The target is a PIN domain protein from Methanobrevibacter.

Target sequence: MMNKIFIDTSFIIPIFKKNDKSRLIIEKNKDILFENECYISNGVLNEVITVVMMKTKNIKLTEKAYYFLNDNFNIINEFEIEKYNDRVFTLFKKYNEKNYKASFIDCSSIIIVNNLDLDYVVSLDKFFNKFKEIELLKLE

Starting nanobody, numbered sequentially along the chain: EVQLVESGGGLVQPGRSLTLSCAASGFTLSKYENGWYRQAPGKQRELVAAIMDILKKYADSVKGRFTISRDNAKNSIYLQMNSLRPEDTALYYCAALHKGRNEKYWGQGTQVTVSS

Backbone model:
Amino acid sequence: MMNKIFIDTSFIIPIFKKNDKSRLIIEKNKDILFENECYISNGVLNEVITVVMMKTKNIKLTEKAYYFLNDNFNIINEFEIEKYNDRVFTLFKKYNEKNYKASFIDCSSIIIVNNLDLDYVVSLDKFFNKFKEIELLKLE
Amino acid sequence: EVQLVESGGGLVQPGRSLTLSCAASGFTLSKYENGWYRQAPGKQRELVAAIMDILKKYADSVKGRFTISRDNAKNSIYLQMNSLRPEDTALYYCAALHKGRNEKYWGQGTQVTVSS
């Protein structure tokens, strides 16, 4: 019935930053969050909170983002993955040697998706298209 | 002890408005995805509106006419139904979807009848 989807930071930030240029894409695609089992990592949570506060300088809005994620998403404890940091860094090194400019958190997301057999990644970042082992959900 | 109780249904004329309420007890609504569903006689239950904090979703047939909202202090959700039509006639259910499960908690329903 429902897919298990991993939600990247890039899809979440525009929900809370009113004037974000990606807001229209989010409005067209927000139903994905209602229709599927939504997953994030602690890394994504950390990044969302940090970026929302940094970009908006609004603690009340940041608080809404925090509870939105905690109340509506399955938050994965990625540190339970065997040799998690080493596996993420190995991938990080591989892609940055190829000049893909991969972030550690993007590589973390790939390791998590594969380890938990999640169905899709939801992201505005086209970087995820470069991975054969994961499938980026097509957005409208 | 988990309970969802709908109220506010009734018989109304086309073009009029109703507000449905759903109060939860035994759990915190905001930790679940909440929604309103409806079922007309002989039809399958369908989603009317869902709320995920600041995000809202509506069936195409009710967009622009219905508004879902949530009051966390009252542990309640609401459905404001404007410009009611005969095809909105149905038993309306409140639901809460538990995170990470394909299981929903349901209320008993409140009847909305739109007729001249």

Nothing here is measured in a lab: every structure and every outcome is a computed prediction.

## I51A

Binder residue I51, in CDR2, only grazes the target's F34. Does I51A favour or disfavour binding?

It is predicted to disfavour binding, so the starting design remains the reference, the best design so far and the basis of the next variant. The variant cannot be placed on the target with confidence. Since I51 makes so little contact, its role may be to support the loop.

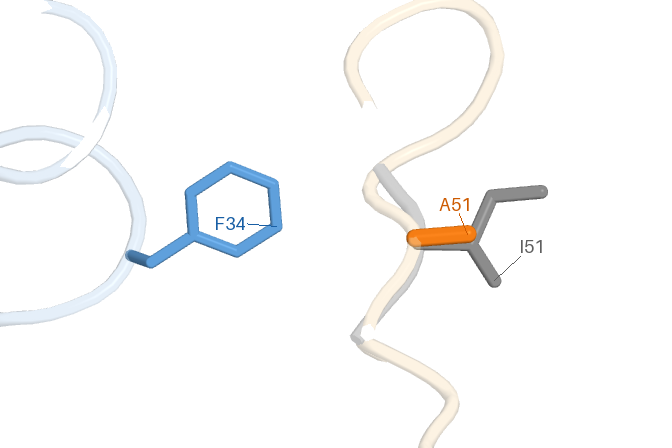
I51A beside target F34, with the old side chain in gray, the new one in orange and the target in blue. Each close-up shows one of several predicted models, with close polar atoms joined by dashes; the text counts only contacts that most of the models share.

## L55V

L55, in the binder's CDR2, rests against target I15, F34 and F68. Would you agree that the L55V variant binds better than the reference?

No, it is predicted to bind worse, and leucine stays. No reliable binding arrangement emerges. Valine is shorter and branches closer to the backbone, so it probably cannot reach across this hydrophobic patch as leucine does.

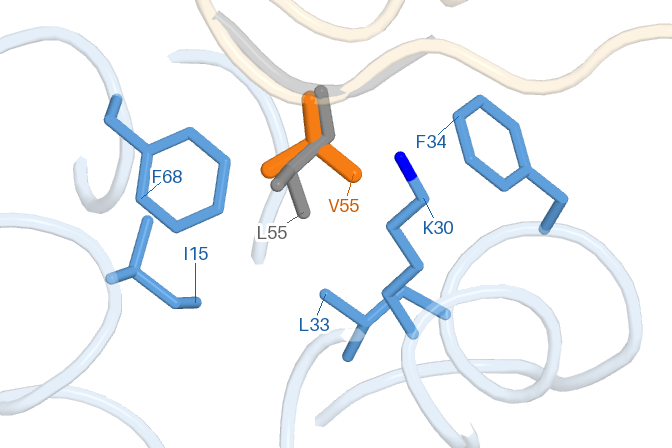
L55V among target I15, K30, L33, F34 and F68.

## K99M

The binder's K99, in CDR3, makes only marginal contact with target N72. What is the binding outcome of K99M?

No meaningful shift is predicted, and the reference is unchanged. The methionine settles against target M2, but this nonpolar contact seems to be worth no more than what lysine offers.

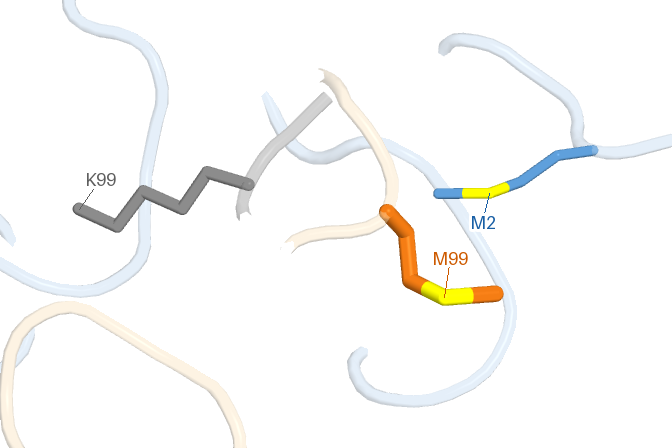
K99M near target M2, with the old binder laid onto the new pose.

## I51Y

How does I51Y look for binding, with a large aromatic ring replacing the binder isoleucine that brushes target F34?

Poor: predicted binding deteriorates sharply, and the substitution is dropped. The modelled complex is too uncertain to interpret. With both alanine and tyrosine losing ground, isoleucine's size and shape may be what holds CDR2 in position.

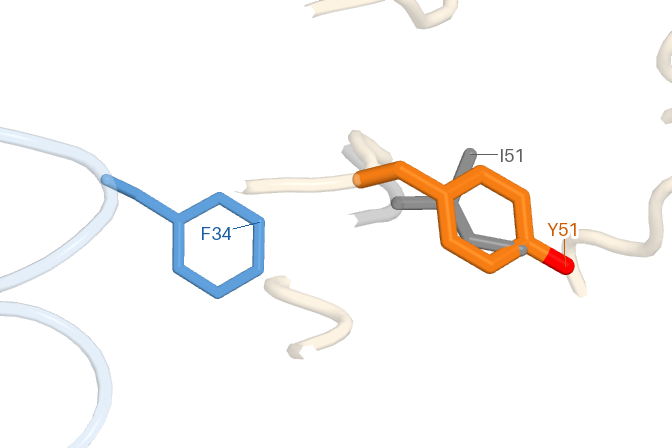
I51Y beside target F34, with the variant laid onto the reference pose.

## M52F

M52, in the binder's CDR2, nestles among target L33, F34, F68 and N72. Is the nanobody a worse binder after M52F?

Yes, it is predicted to bind far worse, so methionine is retained. The variant finds no convincing position on the target. Phenylalanine is also hydrophobic, but its rigid ring may not fit a space that a flexible chain can follow.

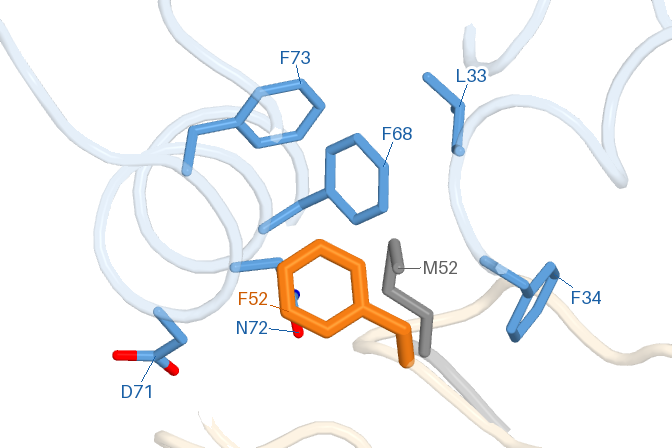
M52F overlaid on the reference pose, among target L33, F34, F68 and N72.

## L55W

L55W puts tryptophan in place of the binder leucine lying against target I15, F34 and F68. Does this favour or disfavour binding?

It strongly disfavours binding in the prediction and is not kept. There is no dependable complex to inspect, though crowding is a plausible cause. Taken with L55V, the result suggests a site suited to a medium-sized side chain with leucine's reach.

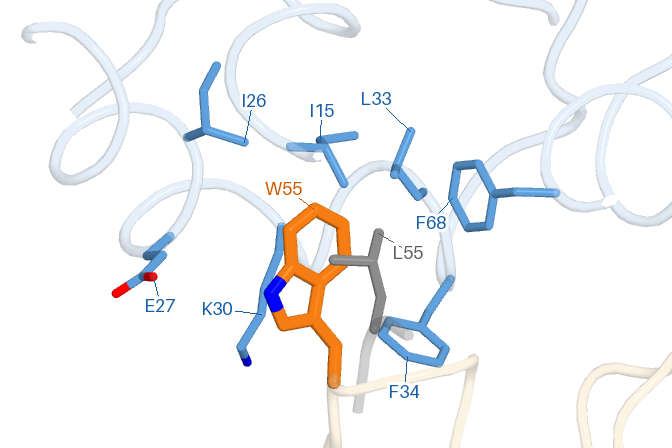
L55W with surrounding target residues, including I15, K30, F34 and F68.

## M52I

M52I offers target L33, F34, F68 and N72 a branched side chain in place of the binder's methionine. Is it fair to claim that this variant binds better than the reference?

No, its computed binding is far worse, and M52 stays. Its placement on the target is uncertain. Isoleucine is nonpolar and close to methionine in volume, which points to shape and flexibility as the likely requirements.

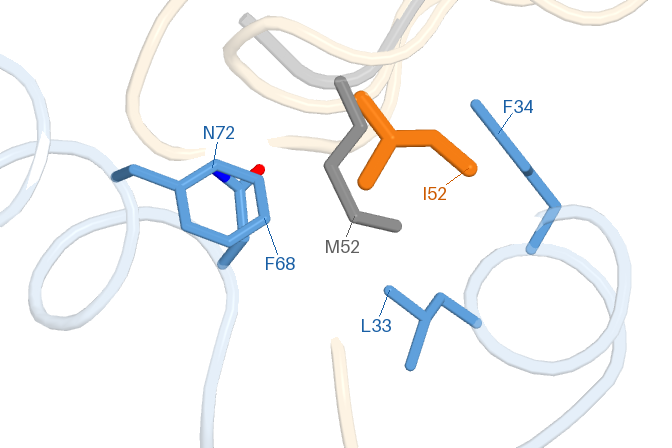
M52I overlaid on the reference pose, with target L33, F34, F68 and N72.

## Y32E

Y32, in the binder's CDR1, lightly touches target D71 and N72. What happens to binding with Y32E?

A large reduction is predicted, and the variant is set aside. No trustworthy pose shows why. Glutamate might be repelled by the acidic D71, or losing the aromatic ring might unsettle the binder's loops.

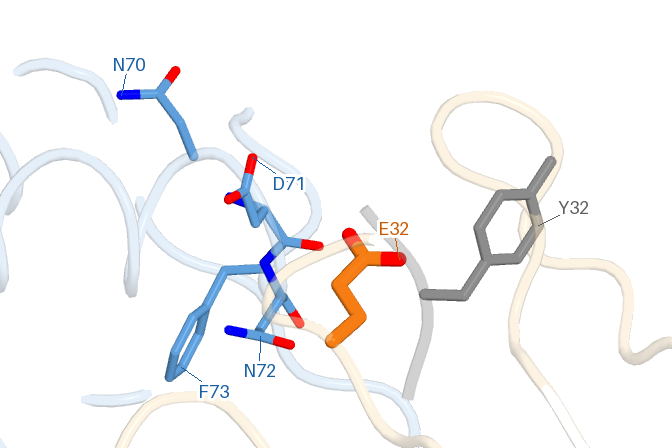
Y32E overlaid on the reference pose, near target N70, D71, N72 and F73.

## N102M

N102, in the binder's CDR3, just reaches target M2. Does N102M leave the nanobody binding worse than the reference?

No, it is expected to bind about the same, and the reference stands. The methionine lies against target M2 and E37. These contacts are probably too peripheral to add much.

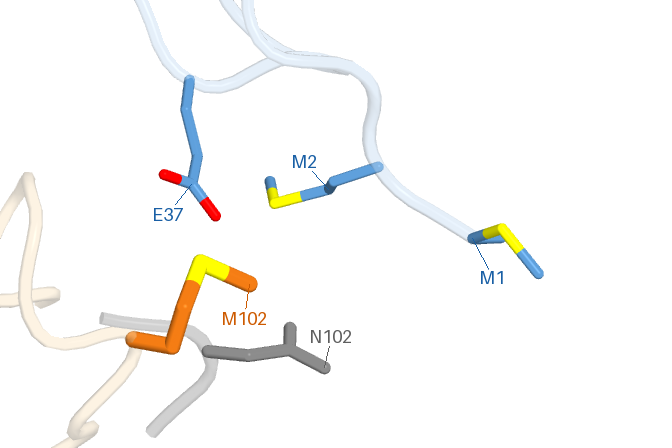
N102M next to target M1, M2 and E37.

## M52N

How does M52N look, with a short amide replacing the binder methionine that contacts target L33, F34, F68 and N72?

Poor, with a steep fall in predicted binding, so it is discarded. The variant has no well-defined position on the target. Asparagine is probably too short and polar for this mostly oily site and, like phenylalanine and isoleucine, it lacks methionine's long, pliable chain.

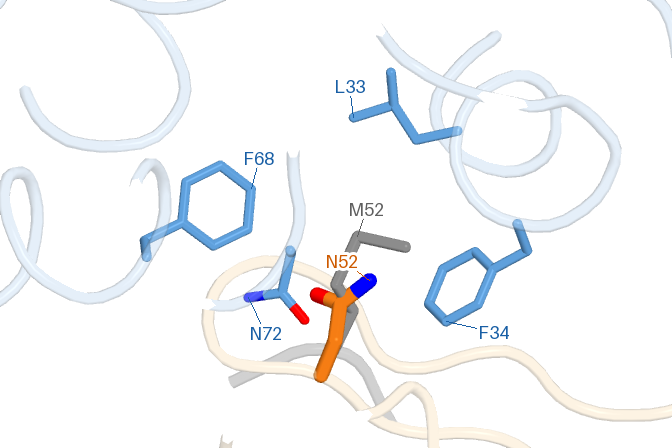
M52N overlaid on the reference pose, among target L33, F34, F68 and N72.

## K99L

K99L removes the charge of the binder lysine that skims target N72. Does it help or hinder binding?

It is predicted to do neither, and lysine remains. Leucine meets target M2, as methionine does at this position. Together, the two variants suggest that a hydrophobic contact with M2 brings little net benefit.

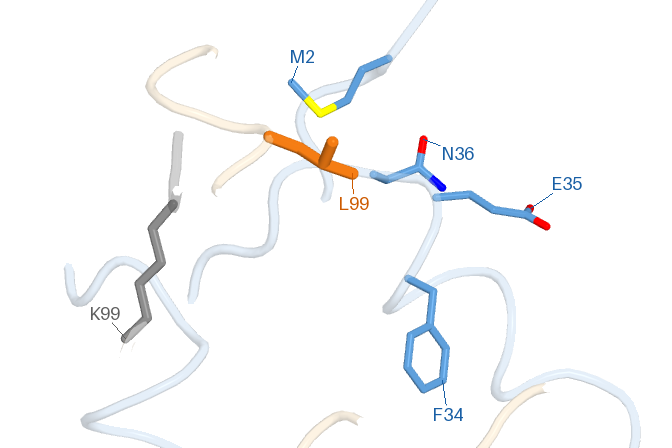
K99L near target M2, F34, E35 and N36, with the old binder laid onto the new pose.

## Y32F

Y32F takes the hydroxyl off the binder tyrosine that grazes target D71 and N72. Would you agree that this makes a better binder?

No, the two are about equal in the prediction, and the reference keeps tyrosine. Phenylalanine makes no consistent contact with the target. The hydroxyl therefore looks dispensable, and the setback with Y32E more likely reflects the lost ring, the added charge or both.

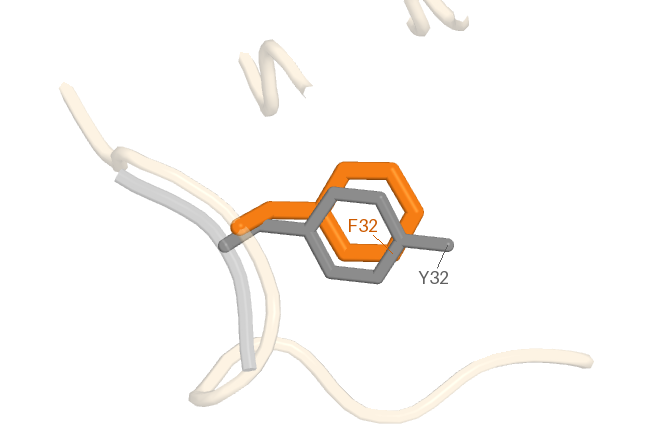
Y32F, with no target residue close enough to be drawn.

## K31R

K31, in the binder's CDR1, has only slight contact with target D71. What is the binding outcome of K31R?

An improvement is predicted, and this variant becomes the reference. Arginine lies against D71 and forms a salt bridge with it. Binder H98 also gains contact with D71 and a hydrogen bond to its backbone. As the charge is unchanged, the benefit probably comes from arginine's longer reach and its flat guanidinium group, which pairs well with a carboxylate.

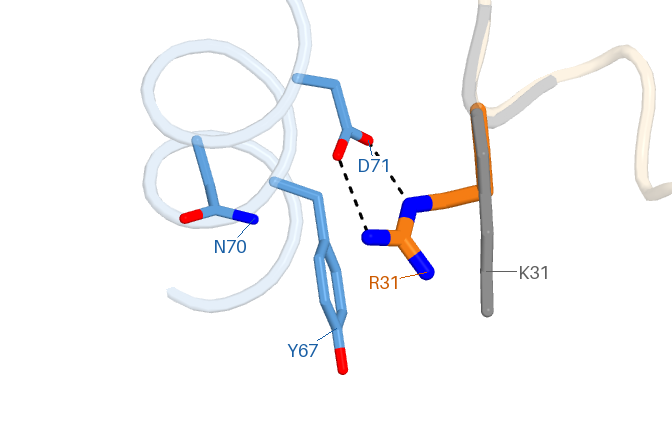
K31R near target Y67, N70 and D71, with the old binder laid onto the new pose.

## K56I

K56, in the binder's CDR2, makes a backbone hydrogen bond to target K30. Is binding worse after K56I than in the reference, which now carries K31R?

No, it is predicted to be better, and K56I joins K31R in the reference. The backbone bond persists, while binder K99 loses a hydrogen bond to the backbone of target N36. These contacts do not explain the gain. Isoleucine may stiffen the loop, or removing a positive charge near K30 may ease repulsion.

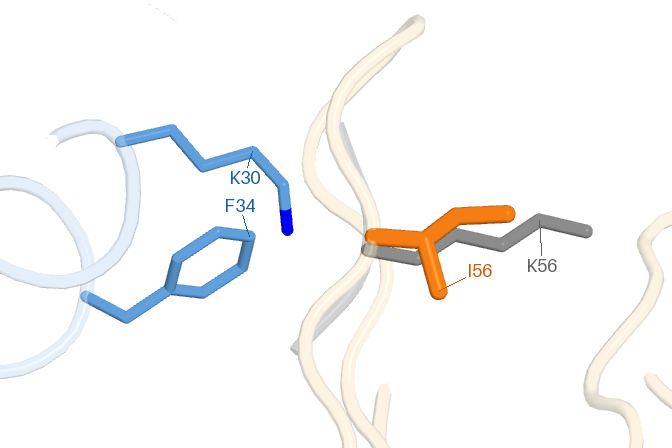
K56I beside target K30 and F34.

## H98Q

H98, in the binder's CDR3, rests on target D71 and hydrogen-bonds to it. Does H98Q favour or disfavour binding?

It disfavours predicted binding, so histidine is kept. Glutamine has no lasting contact with the target. The binder also loses the salt bridge from D53 to target K64, the contact of K99 with target N72, and the backbone hydrogen bond from G100 to target D71. The histidine ring may help seat CDR3 in a way that a flexible amide cannot.

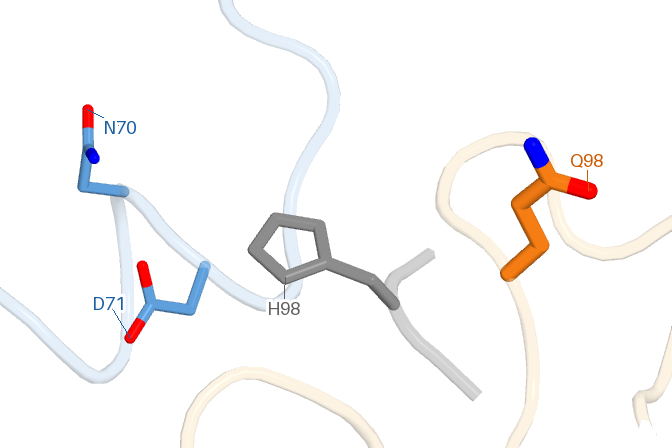
H98Q near target N70 and D71.

## G100P

G100, in the binder's CDR3, shares a backbone-to-backbone hydrogen bond with target D71. Is it fair to claim that the G100P variant binds better than the reference?

Yes, it is predicted to bind better, and it becomes the reference. Proline, which has no backbone NH to donate, sits against target D71, N72 and F73. Binder H98 loses a hydrogen bond to D71, though it has one to that residue's backbone in the resulting complex, and binder K99 comes away from N72. The added packing, perhaps with a stiffer loop, appears to outweigh these losses.

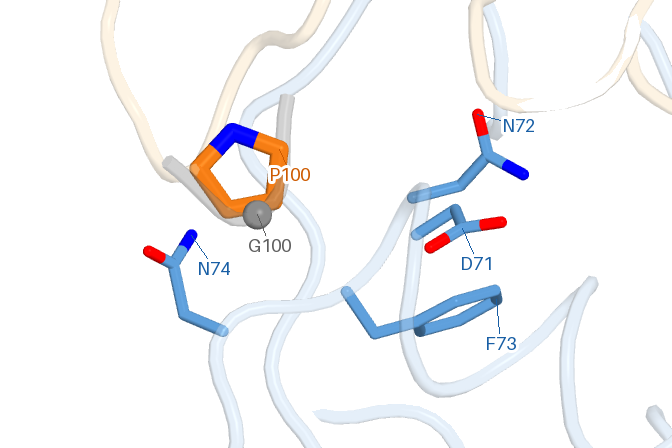
G100P with target D71, N72, F73 and N74.

## The resulting design

Which design comes out best overall?

It is K31R/K56I/G100P, which is predicted to bind far better than the starting nanobody and has a confidently modelled interface.

Its sequence: EVQLVESGGGLVQPGRSLTLSCAASGFTLSRYENGWYRQAPGKQRELVAAIMDILIKYADSVKGRFTISRDNAKNSIYLQMNSLRPEDTALYYCAALHKPRNEKYWGQGTQVTVSS

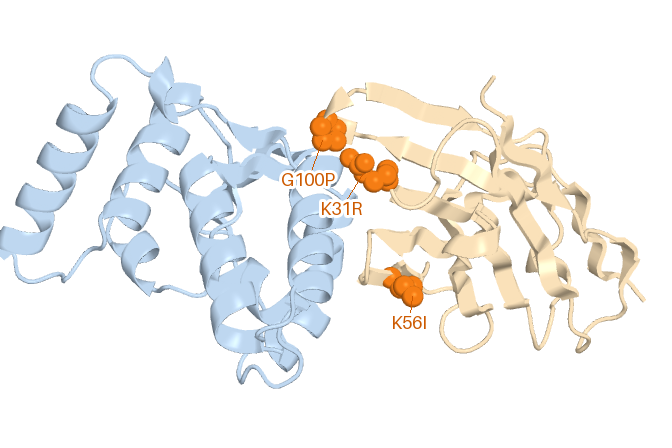
The whole complex, with the target in pale blue, the binder in pale orange and the K31R/K56I/G100P side chains as orange spheres.

## What does this target want from a binder?

The predictions favour a closely fitted CDR2 over the hydrophobic, helical surface formed by target I15, F16, L33, F34 and F68. Among the side chains tried, the binder does best with flexible methionine at 52, leucine at 55 and isoleucine at both 51 and 56. Binder E33, A50 and I54 add packing, while D53 and K57 form salt bridges with target K64 and E35 respectively, though no variant tests these positions.

Around target D71, the predictions favour a binder with arginine at 31 for a salt bridge, histidine at 98 for packing and hydrogen bonding, and proline at 100 to lie along target D71 to F73. Either tyrosine or phenylalanine serves at binder position 32.

They weigh against shrinking or enlarging binder residues 51 and 55, putting an aromatic, branched or short polar side chain at 52, and placing glutamate at 32 or glutamine at 98. Hydrophobic side chains at 99 or 102 reach target M2 without a predicted gain, so a new contact alone is not enough to improve a design.